Designing an antibody Fv against ribosomal protein mL53

Our target is large ribosomal subunit protein mL53 from Monodopsidaceae: MGVRPLLRVSKAQATHLFRFITHVEISLNPWSEFRLASTREFWRAISVPRLRKANPKCVINVETHNKKVAPMVAVKYLDGSSQTFEPEKLDVVEIMSDIHQHAHVINAKYEDEGKELEA

Our starting antibody is: VH: EVQLQESGPSLVKPSQTLSLTCSVTGVSVSDGQLNWIRKFPGNKFEYMGYIDLLGEIQYNPSLKSRISFTRDTSKNQFYLKLNSVTTEDTATYYCAINTLEIWGAGTTVTVSS VL: DVVMTQSPVSLPVSLGDQASISCRSSQSVKTGFFKDLLHWFLQKPGQSPKLLIYKASDRDSGVPDRFSGSGSGTDFTFKISRVEAEDLGVYFCFQSLSHPYTFGGGTKLEIK

Computed backbone of the complex, before any changes:
């Protein structure tokens, strides 16, 4: 398995693409032996005021627990599709790139069909 | 082993501020979600709120004007202040971590003149 | 606030009986990823609550398999297949989807 190509987007484009997300789920044991850096960084990145303002309807659910399981990140989009990530194995940049790539496809479909996002 | 222990006054007069301490061992208070919960006479629980791993606080809206949480990482303690108490605040107060997997022993507070 | 309604309020049993407790929420407690954020606790006299079942059906570590949870969305059931003396106390459901998080009113499991 080779190196994943990364989508580079501007801050403005990343903010727009975030509007295609309906749900985010984050699950972690904060005191586990698993690597948590990407999970914590992802959580911080999606919680910034700019993104919350851009998509106030997005439901973010963060579960902290004491179970001996690896952290998990899941994202659900406006079209009903979803992705699950293993943040122990990925950097936050890789996770965000995959999310932006997926949302970009949905954005392109909206533009092709003349659909508008709800503000 | 993670352990939590609540401490504070057992009796508080109406209109005063209730101050409670949750002492934590086995983990750092800065690394997890820390919660306050209280149990009224009659087996009724009320979730009071939390501070999360990012340091963001959520209070139960019914208490928002009277309640505050703080923590002290050097002492590894988590604190509750509840202002302007009434007899309706008489309860057993608990701290708990994460999604309430581990609870403290609880401390009973009576509000009475 | 999401109202959690437990029934029965009191459940007298004989040792060895099956026990069943219901919890109904006024709103769905299911995430957008089909996980029910509904949990079950036991509080024995003089003790703090202990988590038994999380996310509707998952047993917490060290919880005997005679305890089980089921249900989805708004309707949940907690069962004990064979009640033992150590199981006596008050059982609570708890939802952690919608803030403020809320508890059920409790079900007292006691000997007939």
């Amino acid at each position: 398995m080779g190196v994943r190509p990364l989508l580079r987007v501007s801050k403005a484009q990343a903010t727009h693409l975030f509007r295609f997300i309906t749900h985010v789920e984050i699950s972690l044991n904060p005191w586990s032996e698993f690597r948590l850096a990407s999970t914590r960084e992802f959580w911080r990145a999606i919680s910034v005021p700019r993104l919350r303002k851009a998509n106030p309807k997005c439901v973010i659910n963060v579960e902290t627990h004491n179970k001996k399981v690896a952290p998990m990140v899941a994202v659900k989009y406006l079209d009903g599709s979803s992705q699950t990530f293993e943040p122990e194995k990925l950097d936050v940049v890789e996770i965000m790139s995959d999310i932006h790539q997926h949302a970009h496809v949905i954005n392109a479909k909206y533009e092709d069909e003349g659909k508008e996002l709800e503000a | 082993e993670v352990q939590l222990q609540e401490s504070g006054p057992s009796l508080v007069k109406p209109s005063q501020t209730l101050s409670l301490t949750c002492s934590v061992t086995g983990v750092s208070v800065s690394d997890g979600q820390l919660n306050w919960i209280r149990k009224f006479p009659g087996n009724k629980f009320e979730y009071m709120g939390y501070i999360d791993l990012l340091g963001e606080i959520q209070y139960n809206p019914s208490l928002k004007s009277r309640i505050s949480f703080t923590r002290d990482t050097s002492k590894n303690q988590f604190y509750l202040k509840l202002n302007s108490v009434t007899t309706e605040d008489t309860a057993t107060y608990y701290c708990a971590i994460n999604t309430l997997e581990i609870w403290g022993a609880g401390t009973t507070v009576t509000v009475s003149s | 606030d999401v109202v959690m309604t437990q029934s029965p309020v009191s459940l007298p049993v004989s040792l060895g009986d099956q026990a069943s407790i219901s919890c109904r929420s006024s709103q769905s407690v299911k995430t957008g990823f089909f996980k029910d954020l509904l949990h079950w606790f036991l509080q024995k006299p003089g003790q703090s609550p202990k988590l038994l079942i999380y996310k509707a059906s998952d047993r917490d570590s060290g919880v005997p398999d005679r305890f089980s949870g089921s249900g989805s969305g708004t309707d949940f059931t907690f069962k004990i297949s064979r009640v033992e003396a150590e199981d006596l106390g008050v059982y609570f459901c708890f939802q952690s989807l919608s803030h403020p998080y809320t508890f059920g009113g409790g079900t007292k499991l006691e000997i007939k």

Every structure and binding outcome here comes from computational prediction, not from measurement.

We begin with alanine in place of light Gly32, numbering each antibody chain sequentially. The glycine's backbone hydrogen-bonds to target Lys76. This mutation seems to enhance predicted affinity. That bond drops out in this model, as does one from heavy Asn98, but the alanine packs against target His23, so its methyl group probably adds useful contact. The variant becomes the parent, the best design so far, on which we build.

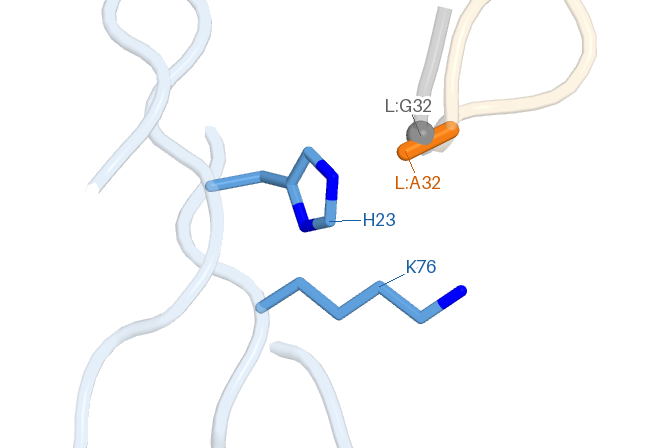
Alanine in place of light Gly32 near target His23 and Lys76, with the old side chain gray, the new one orange and the target's residues blue. In every panel, a dashed line is a polar contact in that particular model; some don't hold up in repeat predictions, and the text doesn't count them.

Next come phenylalanine in place of heavy Ile97, which rests on target Trp31, and valine in place of light Thr31, which grazes target Glu25 and Asn61. With these mutations, the antibody is expected to bind far worse. No reliable bound arrangement emerges, so the contacts cannot tell us why, or which mutation is responsible. We keep the parent.

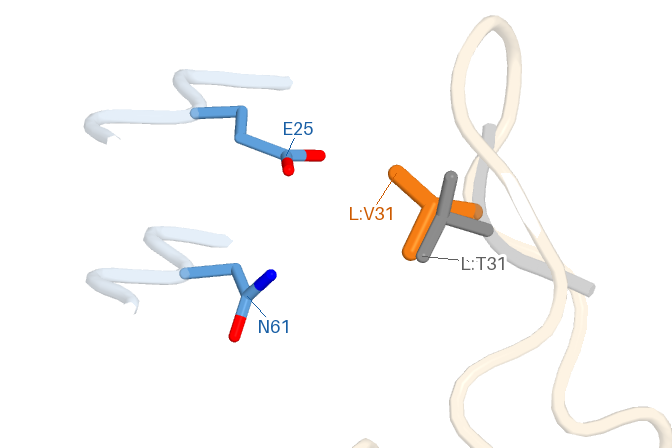
Valine in place of light Thr31, with target Glu25 and Asn61.

Now take arginine in place of light Phe33, whose ring lies across two target strands, touching His23, Val24, Glu25, Ala74, Val75 and Lys76. The predicted interface is likely far worse than the parent's. The model cannot place the antibody with confidence. A flexible, charged chain is presumably a poor substitute for a flat, nonpolar ring here, and we drop it.

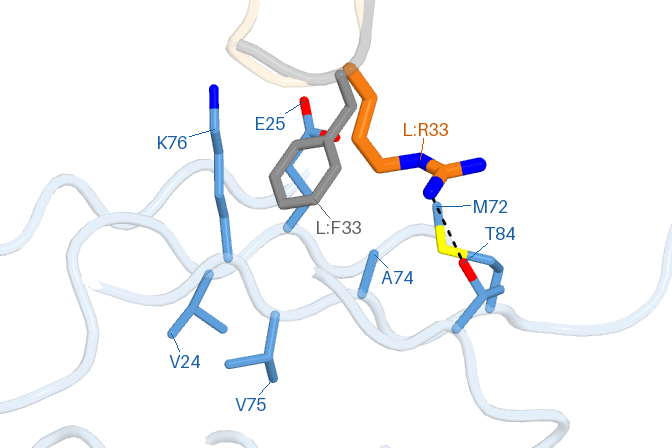
Arginine in place of light Phe33, with target Val24, Glu25, Ala74, Val75 and Lys76.

Consider threonine in place of heavy Glu101, which packs against target His65 and Asn66 and hydrogen-bonds to the latter's backbone. This seems to leave predicted affinity about intact. Threonine keeps only the packing on Asn66, while light Tyr54 gains contact with target Glu63 and His65, perhaps compensating. The parent stays.

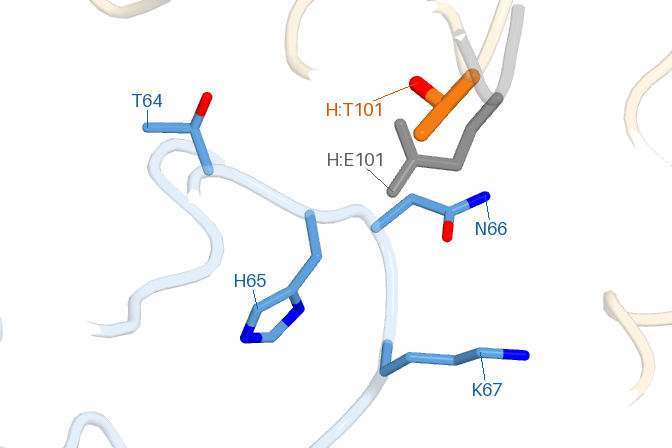
Threonine in place of heavy Glu101, beside target Thr64 through Lys67.

Then we have phenylalanine in place of heavy Leu54, which touches target Trp43 and Arg44, and isoleucine in place of heavy Asn98, which touches target Trp31, Thr64 and His65 and hydrogen-bonds to Thr64. If both are made, the antibody is predicted to bind worse. The new residues keep the packing, and isoleucine even reaches target Asn66, but it has no amide to make the hydrogen bond. That may be the cost, though the phenylalanine could contribute. Neither is kept.

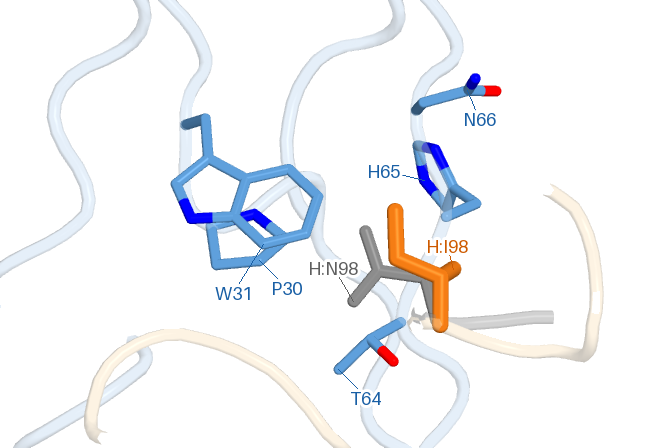
Isoleucine in place of heavy Asn98, with target Trp31, Thr64, His65 and Asn66.

Our next variant has leucine in place of heavy Ile97, against target Trp31, and leucine in place of light Lys30, which has no lasting target contact. Its modelled interface is likely better than the parent's. Heavy Leu97 still meets Trp31, and light Leu30 stays off the target. Elsewhere, heavy Asp31 gains a salt bridge to target Arg40, and heavy Leu53 reaches target Pro30. The antibody may be seating differently, though we cannot credit either mutation alone. Both go forward.

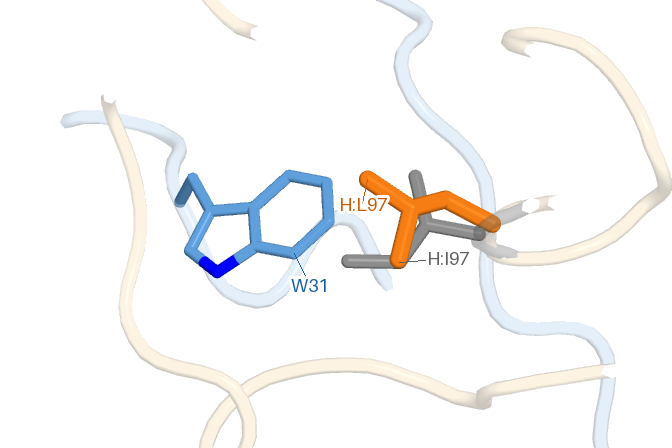
Leucine in place of heavy Ile97, with target Trp31.

We follow with phenylalanine in place of heavy Leu97, still on target Trp31, and glycine in place of light Phe34, which makes no consistent contact. The pair seems to enhance computed affinity and gives us a new parent. Phe97 packs on the tryptophan, now joined by heavy Val2 and Ile102, while heavy Asp31 loses its packing there and its salt bridge. A fuller nonpolar cluster plausibly helps, although the glycine could act indirectly through its loop. So phenylalanine, part of an unfavorable pair earlier, can be accommodated in this setting.

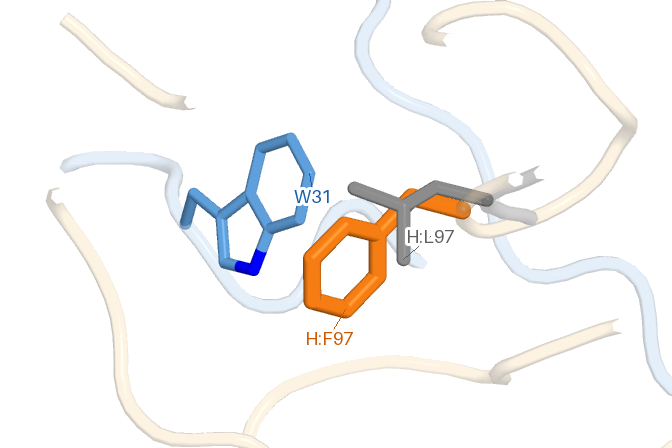
Phenylalanine in place of heavy Leu97, with target Trp31.

What about arginine in place of heavy Gln58, which has no regular partner on the target? With this mutation, the antibody is expected to bind about equally well. Arginine finds no steady partner either, suggesting that the position lies outside the working interface. We retain glutamine.

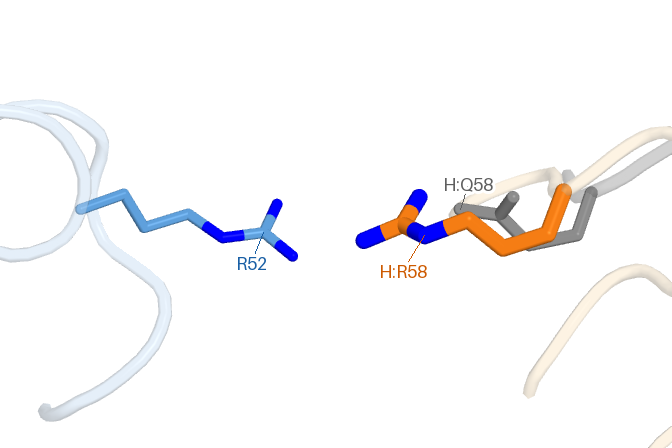
Arginine in place of heavy Gln58, with target Arg52.

Now we combine threonine in place of heavy Asn98, currently against target Thr64 and His65, with methionine in place of light Phe33, the ring spanning the two strands. The predicted interface is likely far worse than the parent's. Threonine touches target Trp31 and Thr64 but loses His65, and heavy Glu101 also loosens its hold on that loop. Methionine no longer covers target His23 and Val24. Two patches appear to suffer at once, and we discard both mutations.

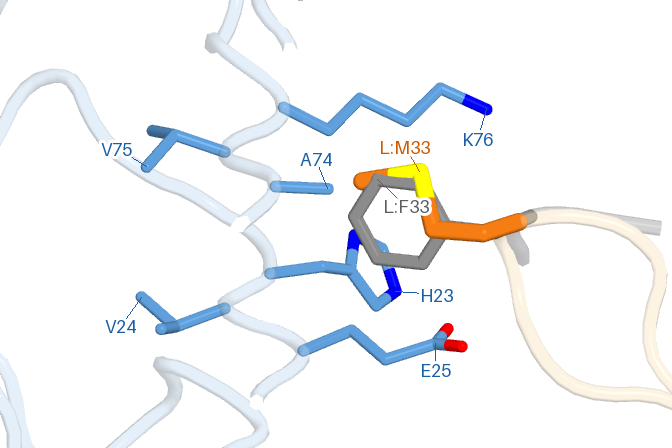
Methionine in place of light Phe33, with target His23 through Glu25 and Ala74 through Lys76.

Next is phenylalanine in place of heavy Leu53, which contacts target Pro30, Trp43 and Thr64, together with glutamate in place of light Tyr54, which lies against target Lys67. These seem to diminish predicted affinity greatly. The phenylalanine touches target Arg40 and Trp43 but gives up Pro30 and Thr64. The glutamate forms a salt bridge with Lys67, yet also sits near negatively charged target Glu63. Poorer fit, repulsion or both could explain the result, and the parent stands.

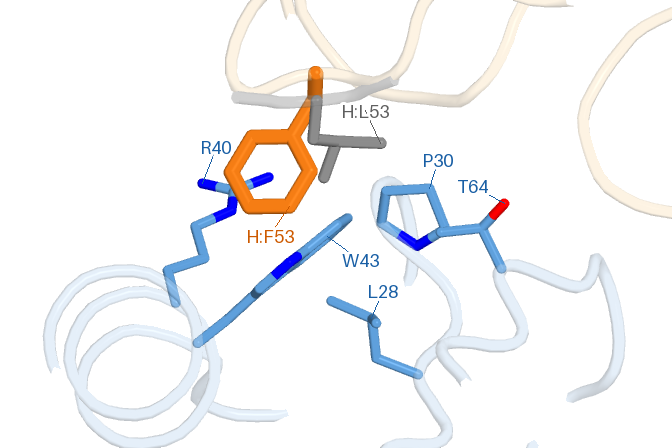
Phenylalanine in place of heavy Leu53, with target Pro30, Arg40, Trp43 and Thr64.

Take asparagine in place of light Phe33 and glutamine in place of light Tyr54, the rings on the target's strands and on its Lys67, respectively. If both are made, the antibody is predicted to bind far worse. No dependable pose comes out. Small amides probably cannot replace so much aromatic surface, which fits the other variants at these positions. We keep both rings.

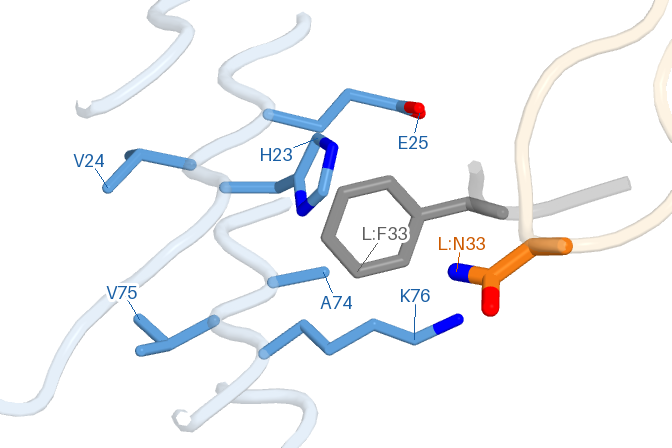
Asparagine in place of light Phe33, overlaid on the parent's pose, with target His23 through Glu25 and Ala74 through Lys76.

We turn to tryptophan in place of heavy Leu34, which has no stable target contact, and aspartate in place of heavy Glu101. In this parent, the glutamate touches target His65 and Asn66, bonds to the Asn66 backbone and pairs with target Lys67. The modelled interface is likely better than the parent's. Aspartate gives up His65 and Lys67 but packs against and hydrogen-bonds to Asn66. Heavy Phe97 now reaches Asn66 too, and heavy Asp31 regains target Arg40, though a few other contacts go. The shorter acid may fit more snugly, or the tryptophan, still off the target, may reshape the loops from behind. We carry both forward.

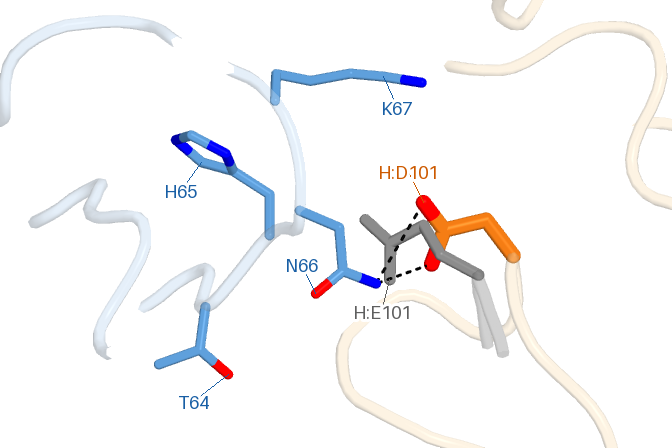
Aspartate in place of heavy Glu101, beside target Thr64 through Lys67.

Then come serine in place of heavy Asp101, which bonds to target Asn66, and methionine in place of light Leu37, which brushes target Asn61. Together they seem to diminish computed affinity sharply. Both new residues make only glancing contact, and heavy Asn98 and Thr99 lose packing along the target's Glu63 to Asn66 stretch. A looser grip there may be responsible, but threonine was tolerated at 101 earlier, so we cannot simply blame the missing charge or exclude the methionine. Neither stays.

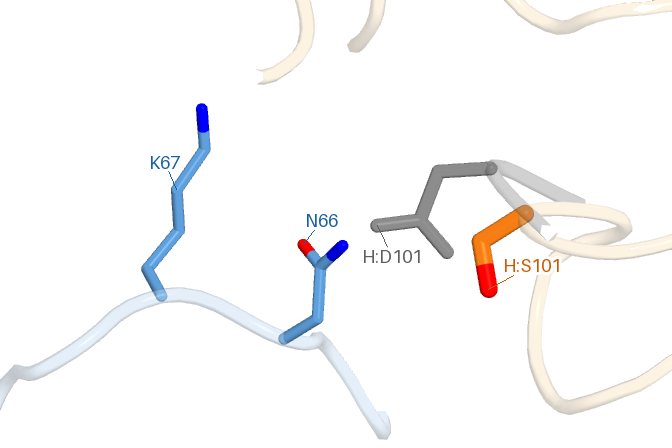
Serine in place of heavy Asp101, with target Asn66 and Lys67.

Consider isoleucine in place of heavy Leu53, now touching target Pro30, Arg40, Trp43 and Thr64, with valine in place of light Thr31, at the fringe of target Glu25 and Asn61. With these, the antibody is expected to bind worse. Isoleucine loses Thr64, as phenylalanine did, and valine skims only Glu25. Leucine's shape may matter, but this valine has also appeared in an unfavorable pair before. We stay with the parent.

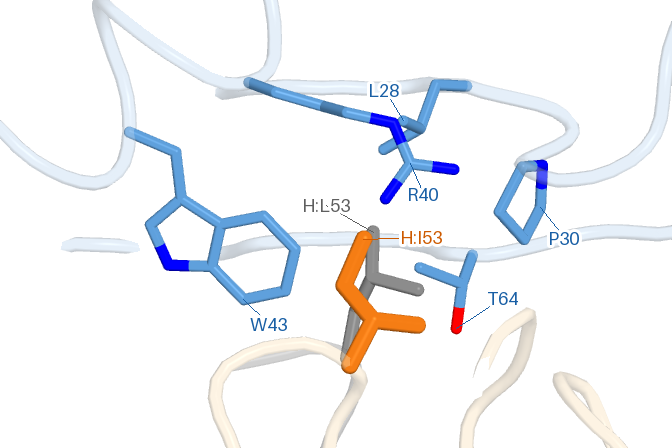
Isoleucine in place of heavy Leu53, with target Pro30, Arg40, Trp43 and Thr64.

Now try alanine in place of heavy Gln33, which just reaches target Thr64, and threonine in place of heavy Phe97, which packs on target Trp31 and Asn66. The predicted interface is likely worse than the parent's. Alanine packs on Thr64, but threonine keeps only Trp31. Heavy Asn98 gains contact with that tryptophan while losing its hydrogen bonds to target Thr64, His65 and Asn66. One or both larger residues may hold it in position, so we keep them.

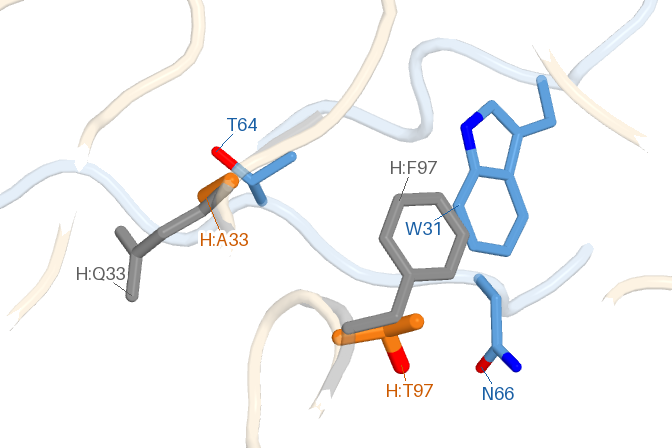
Threonine in place of heavy Phe97 and alanine in place of heavy Gln33, with target Trp31, Thr64 and Asn66.

Here is glutamine in place of heavy Leu54, which leans on target Trp43 and Arg44. It seems to leave predicted affinity essentially intact. Glutamine loses Arg44 but packs on Trp43 and hydrogen-bonds to it, apparently an even trade. The parent is unchanged.

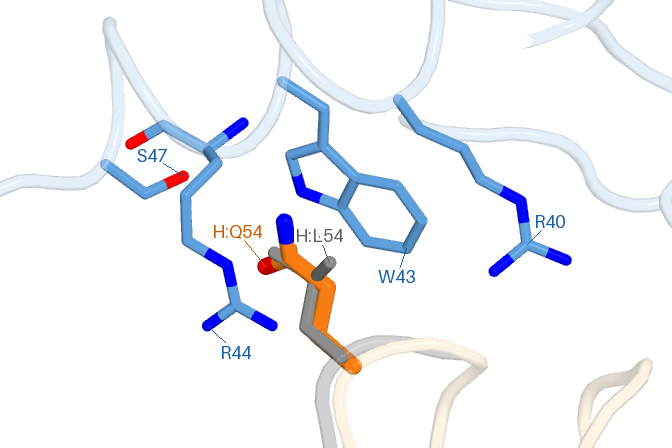
Glutamine in place of heavy Leu54, with target Arg40, Trp43, Arg44 and Ser47.

That parent is our best design, with a confidently modelled interface and predicted binding far better than at the start. It carries heavy Trp34, Phe97 and Asp101, and light Leu30, Ala32 and Gly34.

Its sequences are: VH: EVQLQESGPSLVKPSQTLSLTCSVTGVSVSDGQWNWIRKFPGNKFEYMGYIDLLGEIQYNPSLKSRISFTRDTSKNQFYLKLNSVTTEDTATYYCAFNTLDIWGAGTTVTVSS VL: DVVMTQSPVSLPVSLGDQASISCRSSQSVLTAFGKDLLHWFLQKPGQSPKLLIYKASDRDSGVPDRFSGSGSGTDFTFKISRVEAEDLGVYFCFQSLSHPYTFGGGTKLEIK

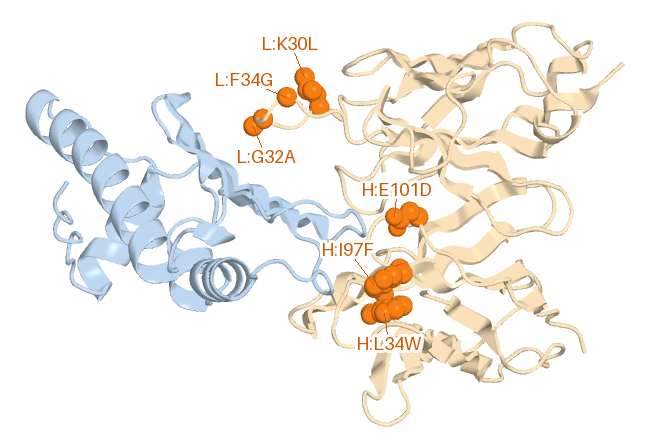
The final complex, with the target pale blue, the antibody pale orange and side chains that differ from the start as orange spheres.

So what does this target want? On its strands, the predictions favor phenylalanine at light 33, with alanine at light 32 against target His23. Around target Trp31, they favor a large nonpolar residue at heavy 97, supported by heavy Val2 and Val27. Along target Thr64 to Asn66, they favor hydrogen bonding from heavy Asn98, Asp101 and the Thr99 backbone. Near target Trp43, they favor leucine at heavy 53, while heavy 54 accepts leucine or glutamine. The favored design also matches charges, pairing heavy Asp31 and light Lys35, Lys55 and Asp60 with target Arg40, Glu25, Glu63 and Lys67, respectively.

Above all, the predictions argue against losing the ring at light 33. More tentatively, since these changes came in pairs, they disfavor replacing heavy Asn98 or Leu53, serine at heavy 101, valine at light 31, and trading light Tyr54 for an amide or for an acid close to target Glu63.